# Changing an antibody Fv against a Planctomycetota anti-sigma factor antagonist

Target, the anti-sigma factor antagonist: MTDAASVTVEQVGDASLVRLSAKRFDAESFDVLTRKLYHMIDREGCRKVVLNLQDVHYLFSESVGLLVGLEKRIKRSGCQLRLCGLRPTVRQTLEISQLHDLFEIHEDEAAALKGF

Starting Fv, with heavy (HC) and light (LC) chains each numbered sequentially: VH: DVQLQESGPSLVKPSQTLSLTCSVTGDSITIQIYSWIRKFPGNRLEYMGYVNQEGETYYNPSLKSRISITRDTSKNQYYLDLNSVTTEDTATYYCANILSPYWGQGTLVTVSA VL: DIVLTQSPATLSVTPGNSVSLSCRASQSIHFLVHWYQQKSHESPRLLIKFDFRLHSGIPSRFSGSGSGTDFTLSINSVETEDFGMYFCQQMRLSRYTFGGGTKLEIK

Predicted structure:
């Protein structure tokens, strides 16, 4: 019952700070996240997004693909995406797969908001 | 420098269990997803299954009743067991991390009486 | 189950010419395709990941394009070292299925 993905959004200046409460970044959590994000983009013209993944413990192969898809969709909408709070295993997965340079990655929310 | 190396028998009799080991150096097997893939004569590739960072497994449904993938994190090794083999299981078997990717050299296993 | 159909099965080309190899998915995989090259007696070699990202060390004459169900691997000015098998692999569903392959051979 408590394993359901949830998303919270906080506005900080021009940026939307998005926190995903999910241990896994799977198709279910992706659907929860994108429903919220795409609504914000379509209705409110969100231009800057910080996605905090600190609750995500690991990425599966499909999770990596979903995250790449999110980056491409946000970029197509004229938005910018910054990631933060990546656990070592998550960060290492992106680095070993040589996909880390697709994303703008920061240590935490404060760093990700700086200059944004 | 991550390296993967398959080891095990090159000849297995029908109805027996094919058992292979993948030894991984240069990285811990607990931080990524490690897979078994095989290439049949005639160049067809088949994804067999994986073990994830938490030790959970996924198996190709065509193999589900016969396949087992396990690991030993203290040895940094993971394993393939394929039960009840037939001559149709003759293939080159690869261990791999497909996202990085890293592939082993591959090992040819022949199933023959 | 996502089925990947590669065509043609064999493609003969004179070195220096450009070619395109097709991979069609039975259902949308968005852009979630990898492309591999495999030469005789070697392990598969990743060329393109997620349809667009050239893997480290792969010559720029290789490129990927497409989305949805239709994907293309392009090789500009084929070199003799490019002959071999080419496979696509879908990365959307956990089965990570492979296409049947295209053999690129000298004409």

All structures and binding effects here are computational predictions, with no experimental measurements behind them.

## Step 1: LC serine 94 to arginine

LC Ser94 sits in CDR-L3. Its contacts are unknown, because the starting Fv cannot be placed reliably on the target. The change comes out level in the prediction, so the starting design remains the current lead. The long, positive arginine only grazes target Phe60 and Glu62, forming no salt bridge with the glutamate.

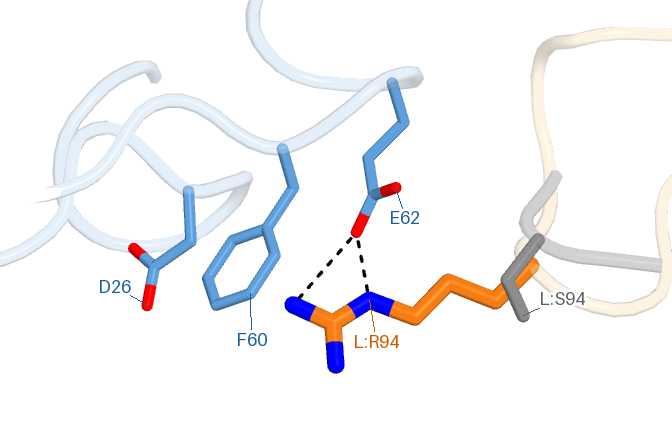
LC serine 94 to arginine near target Asp26, Phe60 and Glu62, with the old side chain gray, the new one orange and target residues blue. The close-ups each come from a single predicted structure, whose polar contacts are dashed; the text follows the consensus of the predictions, so the two can differ.

## Step 2: HC glutamate 54 to isoleucine

HC Glu54, in CDR-H2, likewise has no contacts that can be assigned. With isoleucine, the design comes out ahead in the prediction and becomes the current lead. The new side chain rests against Tyr58 and Phe60 in a target loop. These aromatic rings probably suit a hydrocarbon neighbor better than a carboxylate, which is costly to shield from water.

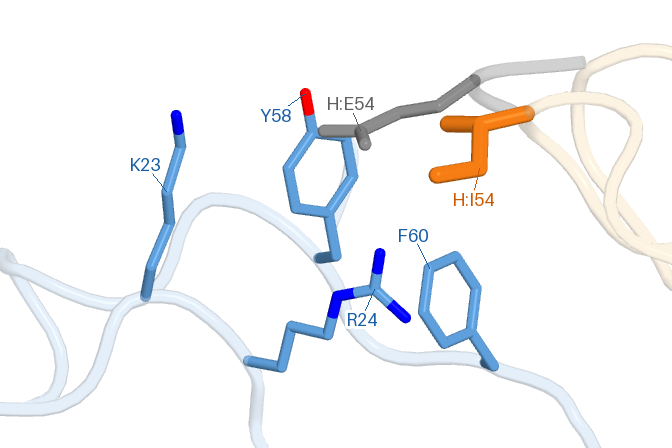
HC glutamate 54 to isoleucine, with target Lys23, Arg24, Tyr58 and Phe60.

## Step 3: LC phenylalanine 31 to tyrosine

In CDR-L1, LC Phe31 lies against Gly69 and Lys72 of a target helix. The tyrosine version comes out behind in the prediction and is dropped. Its placement on the target is uncertain, so the contacts cannot explain why an added hydroxyl matters here.

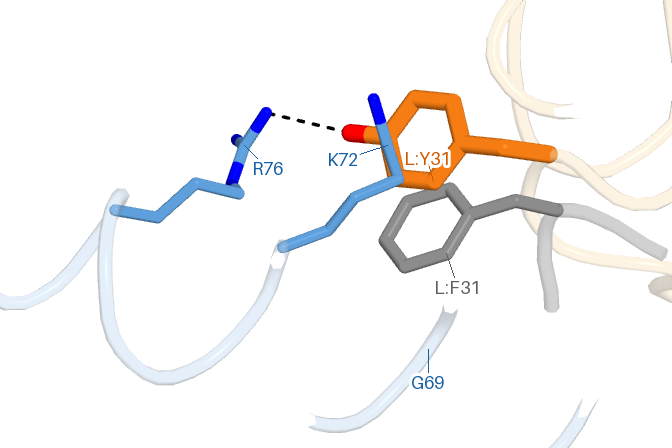
LC phenylalanine 31 to tyrosine, with target Gly69, Lys72 and Arg76.

## Step 4: LC methionine 91 to leucine

LC Met91, in CDR-L3, has no consistent contact with the target. Leucine puts the design behind in the prediction, and methionine stays. No dependable binding arrangement emerges. The branched side chain might disturb the antibody's own loop packing, but that is conjecture.

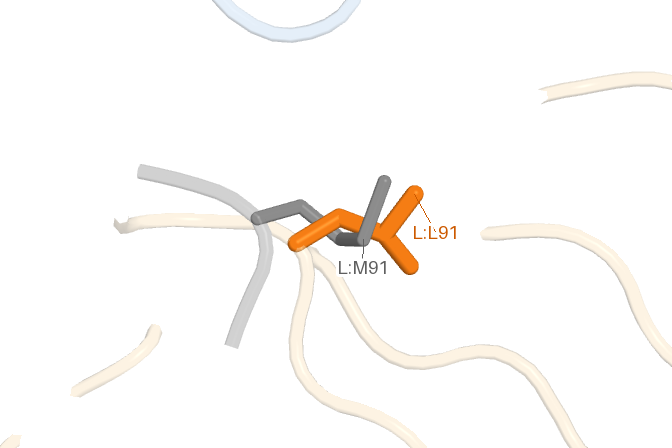
LC methionine 91 to leucine, with no target residue close enough to draw.

## Step 5: HC isoleucine 54 to histidine and LC leucine 32 to phenylalanine

HC Ile54 touches target Tyr58 and Phe60, while LC Leu32, in CDR-L1, covers target Gly65. Together the changes come out far behind in the prediction, and neither is kept. The model no longer settles on a position for the Fv. Histidine may be too polar for the aromatic patch, or phenylalanine too bulky against the helix; the pair does not separate these possibilities.

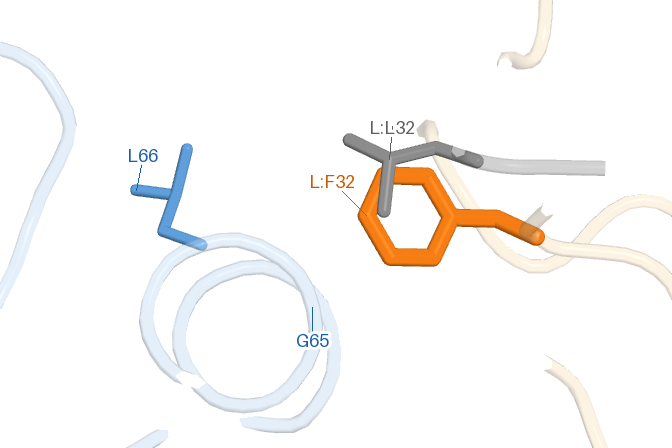
LC leucine 32 to phenylalanine, with target Gly65 and Leu66.

## Step 6: HC leucine 99 to isoleucine and LC leucine 32 to lysine

HC Leu99, in CDR-H3, nestles among target Ser61, Val64 and Ser97, and LC Leu32 still meets target Gly65. This pair comes out behind in the prediction, so both leucines remain. The modelled complex is again unreliable. Isoleucine branches nearer the backbone and lysine brings a charge to a close contact, so either could be responsible.

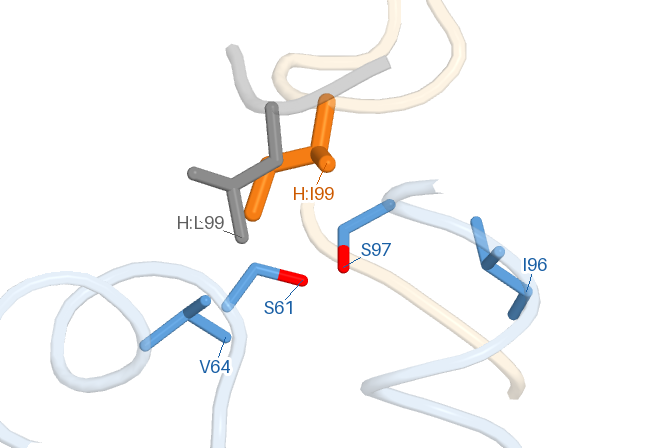
HC leucine 99 to isoleucine, with target Ser61, Val64, Ile96 and Ser97.

## Step 7: HC serine 100 to alanine

HC Ser100, in CDR-H3, hydrogen-bonds to the backbone of target Ile96. Alanine comes out ahead in the prediction and joins HC Ile54 in the current lead. It replaces that bond with a nonpolar contact to Ile96, while LC Arg53 gains a hydrogen bond to the backbone of target Gln98. A small methyl group may sit more comfortably here, letting nearby loops settle.

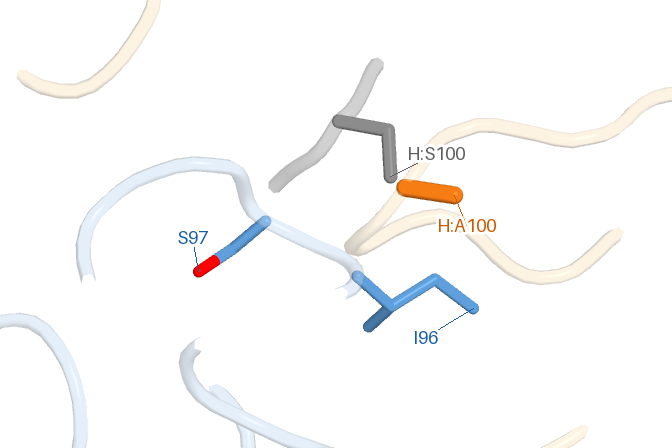
HC serine 100 to alanine, with target Ile96 and Ser97.

## Step 8: HC alanine 100 to arginine

HC Ala100 leans on target Ile96. With arginine in its place, the design comes out far behind in the prediction, and alanine is retained. The Fv loses its well-defined placement. A spot that accepts serine and favors alanine probably has little room for a long, charged side chain.

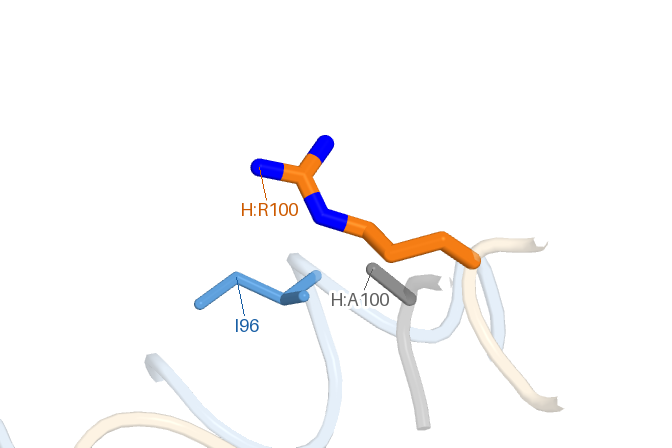
HC alanine 100 to arginine, with target Ile96.

## Step 9: HC isoleucine 31 to leucine and HC isoleucine 33 to glutamate

Both positions are in CDR-H1, where HC Ile31 touches target Gln92 and HC Ile33 touches target Phe60. The pair comes out far ahead in the prediction, and both changes enter the current lead.

HC Leu31 keeps the Gln92 contact. HC Glu33 still lies against Phe60 and adds a hydrogen bond to target Ser61, a polar link that isoleucine's side chain cannot make. Nearby, HC Asp27 now hydrogen-bonds to target Gln92, and HC Gln32 both presses against and hydrogen-bonds to target Thr93. The loop as a whole seems better seated, though neither change can be credited alone.

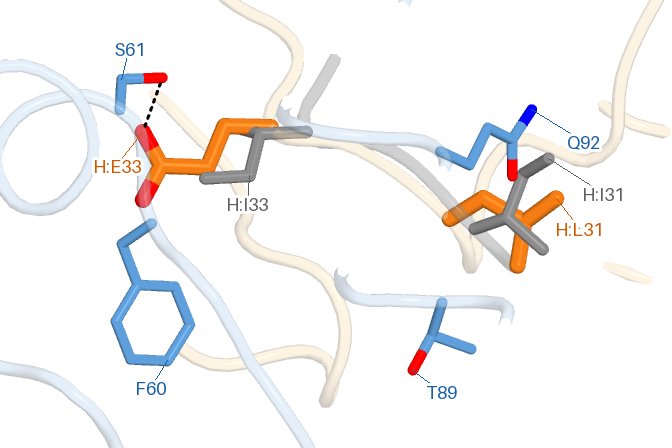
HC isoleucine 31 to leucine and isoleucine 33 to glutamate, with target Phe60, Ser61, Thr89 and Gln92.

## Step 10: LC histidine 30 to arginine

LC His30, in CDR-L1, makes no lasting target contact. Arginine comes out even in the prediction and is not adopted. It reaches target Phe30 and forms a salt bridge with target Asp31, but LC Arg92 loses its salt bridge to target Glu62. The gain and loss may cancel.

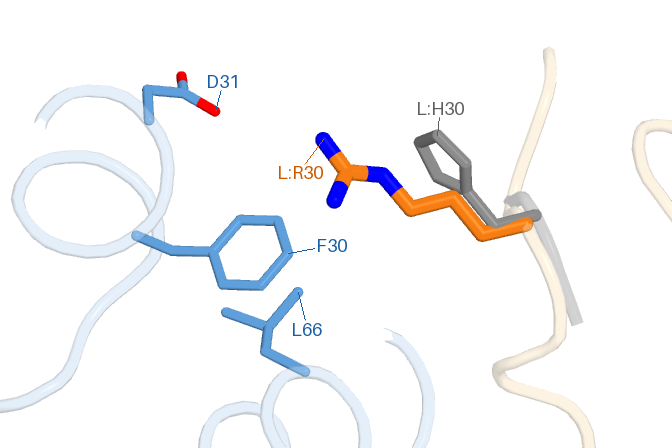
LC histidine 30 to arginine, with target Phe30, Asp31 and Leu66.

## Step 11: LC phenylalanine 31 to asparagine

In the current lead, LC Phe31 covers target Val68 and Gly69. The prediction puts asparagine about level, so phenylalanine stays. The amide hydrogen-bonds to the backbone of target Gly65, and LC Leu32 gains contact with target Glu62. Meanwhile, HC Leu99 leaves target Ser61 and LC Ser94 loses a hydrogen bond to Glu62. An aromatic ring appears optional here.

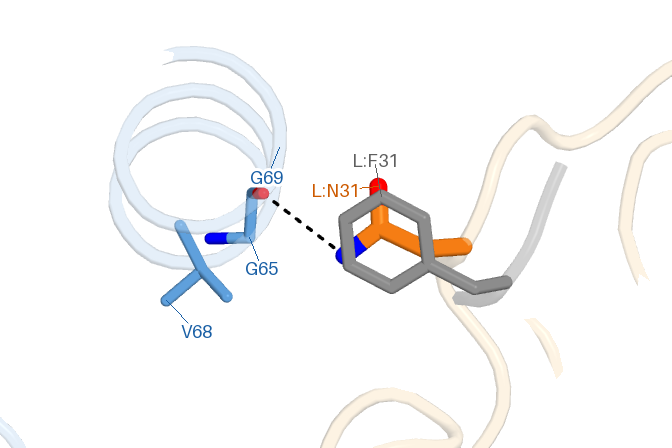
LC phenylalanine 31 to asparagine, with target Gly65, Val68 and Gly69.

## Step 12: HC leucine 31 to asparagine

HC Leu31 rests on target Gln92. The asparagine variant comes out neither ahead nor behind in the prediction, and the current lead stands. Asparagine keeps the contact, and LC Tyr96 gains a hydrogen bond to the backbone of target Glu62. Touching this glutamine apparently does not require a hydrophobic side chain.

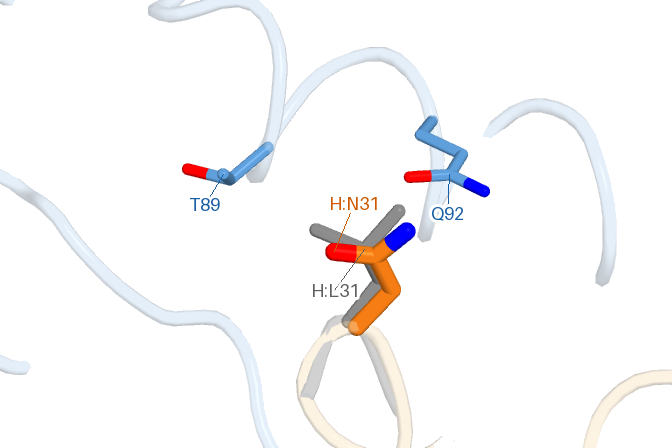
HC leucine 31 to asparagine, with target Thr89 and Gln92.

## Step 13: LC phenylalanine 31 to tyrosine

LC Phe31 still lies over target Val68 and Gly69. Tyrosine comes out level in the prediction and is not kept. Its ring touches target Gly69 and Lys72, while HC Leu99 loses contact with target Ser61. The same change fell behind in step 3, so the heavy-chain changes since then may have made the interface more forgiving.

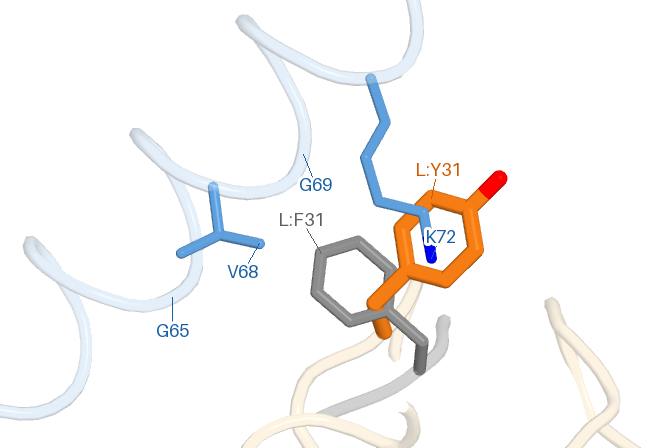
LC phenylalanine 31 to tyrosine, with target Gly65, Val68, Gly69 and Lys72.

## Step 14: HC leucine 31 to asparagine and LC histidine 30 to arginine

HC Leu31 contacts target Gln92, whereas LC His30 has no regular partner. The combination ties with the current lead in the prediction, and neither change is carried forward. HC Asn31 holds the Gln92 contact, but LC Arg30 only brushes target Phe30 and Leu66. At target Glu62, LC Tyr96 gains a hydrogen bond to the backbone and LC Arg92 loses its salt bridge, suggesting another even trade.

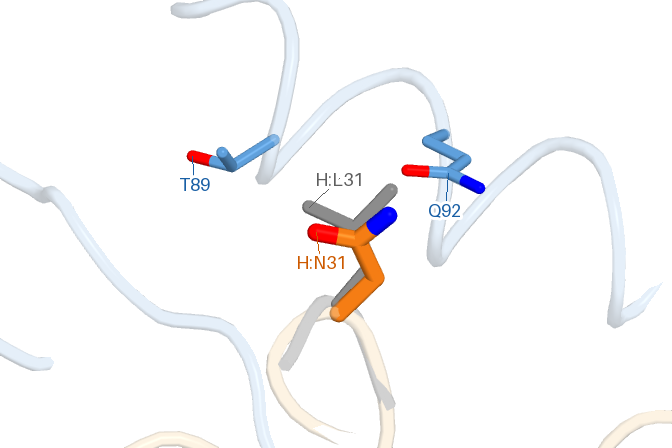
HC leucine 31 to asparagine, with target Thr89 and Gln92.

## Step 15: HC leucine 99 to histidine

HC Leu99 fits between target Ser61, Val64 and Ser97. Histidine comes out behind in the prediction, so leucine stays. The ring touches and hydrogen-bonds to Ser61 but gives up Val64 and Ser97.

Elsewhere, HC Tyr102, LC Phe31 and LC Phe50 gain contacts with target Ile96, Lys72 and Val68, respectively. However, LC Arg53 leaves target Leu99, and target Glu62 loses both the LC Arg92 salt bridge and its hydrogen bond with the LC Leu93 backbone. Leucine's shape probably seats the surrounding loops better.

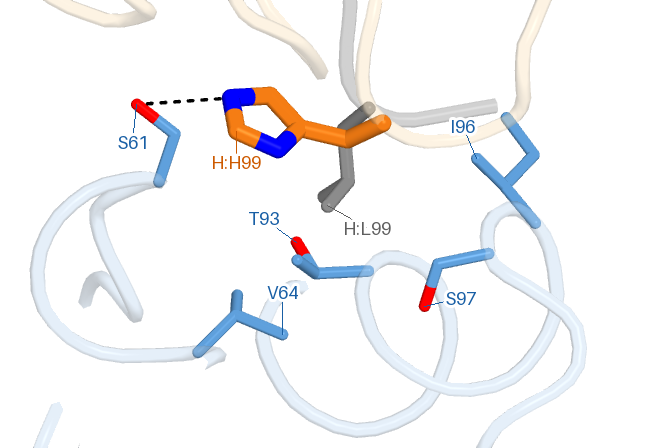
HC leucine 99 to histidine, with target Ser61, Val64, Thr93, Ile96 and Ser97.

## Step 16: LC phenylalanine 52 to valine

LC Phe52, in CDR-L2, spans target Val68, Lys72 and Leu102. Valine leaves the prediction essentially unchanged and is not adopted. The smaller residue keeps Val68 and Lys72 but misses Leu102.

LC Phe31 shifts from Val68 to Lys72, and LC Leu32 and LC Arg92 reach target Leu66. Hydrogen bonds from HC Asp27 to target Gln92 and from LC Ser94 to target Glu62 disappear. The added packing may offset these losses.

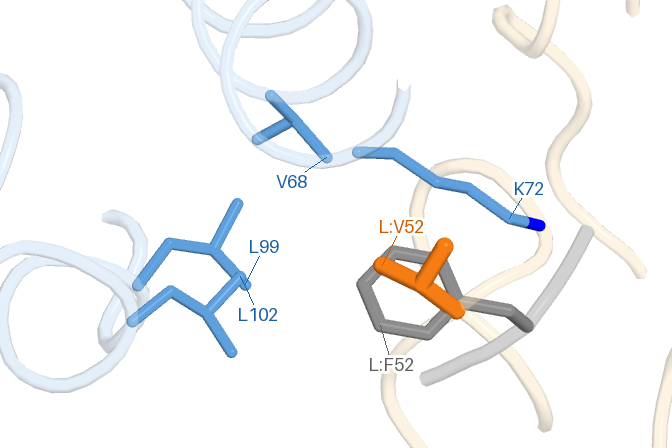
LC phenylalanine 52 to valine, with target Val68, Lys72, Leu99 and Leu102.

## The final design

The best design is the lead from step 9, carrying HC Leu31, Glu33, Ile54 and Ala100 with the original light chain. It comes out far ahead of the start in the prediction, and its interface is modelled with confidence.

Final sequence: VH: DVQLQESGPSLVKPSQTLSLTCSVTGDSITLQEYSWIRKFPGNRLEYMGYVNQIGETYYNPSLKSRISITRDTSKNQYYLDLNSVTTEDTATYYCANILAPYWGQGTLVTVSA VL: DIVLTQSPATLSVTPGNSVSLSCRASQSIHFLVHWYQQKSHESPRLLIKFDFRLHSGIPSRFSGSGSGTDFTLSINSVETEDFGMYFCQQMRLSRYTFGGGTKLEIK

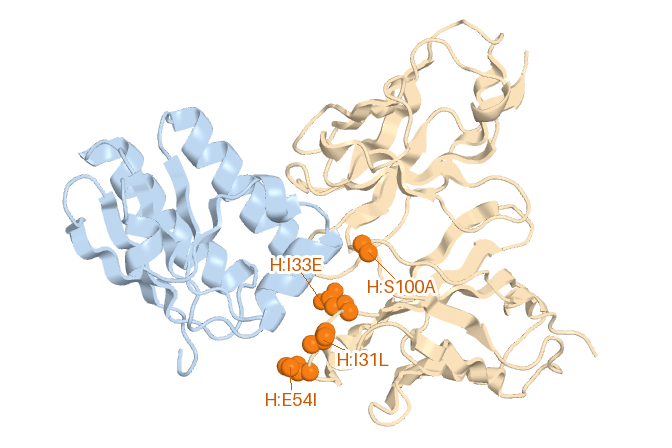
The whole final complex, with the target pale blue, the binder pale orange and side chains that differ from the start as orange spheres.

## What this target wants from a binder

At the target's Tyr58–Phe60 loop, the predictions favor nonpolar HC Ile54 over glutamate, flanked by contacts from HC Asn52 and Gln53 and a salt bridge from HC Glu56 to target Arg24. They also favor a hydrogen-bonding CDR-H1, with HC Glu33, Gln32 and Asp27 meeting target Ser61, Thr93 and Gln92, respectively. In CDR-H3, they prefer leucine at HC 99 against target Val64 and a small alanine at HC 100 near target Ile96.

The modelled light chain covers the helical surface around target Gly65, Val68, Leu99 and Leu102 with hydrophobic LC Leu32, Phe50 and Phe52. LC Arg53 and Arg92 pair with target Asp101 and Glu62, and the LC Leu93 backbone and LC Ser94 also hydrogen-bond to Glu62. HC 31 and LC 30, 31 and 52 tolerate the alternatives tried on the final design, without predicted gain.

The predictions argue against arginine at HC 100, histidine at HC 99 and leucine at LC 91. Phenylalanine or lysine at LC 32, histidine at HC 54 and isoleucine at HC 99 are suspect, though tested only in pairs. A new hydrogen bond or salt bridge is not enough by itself: the favored designs make it while preserving the surrounding fit.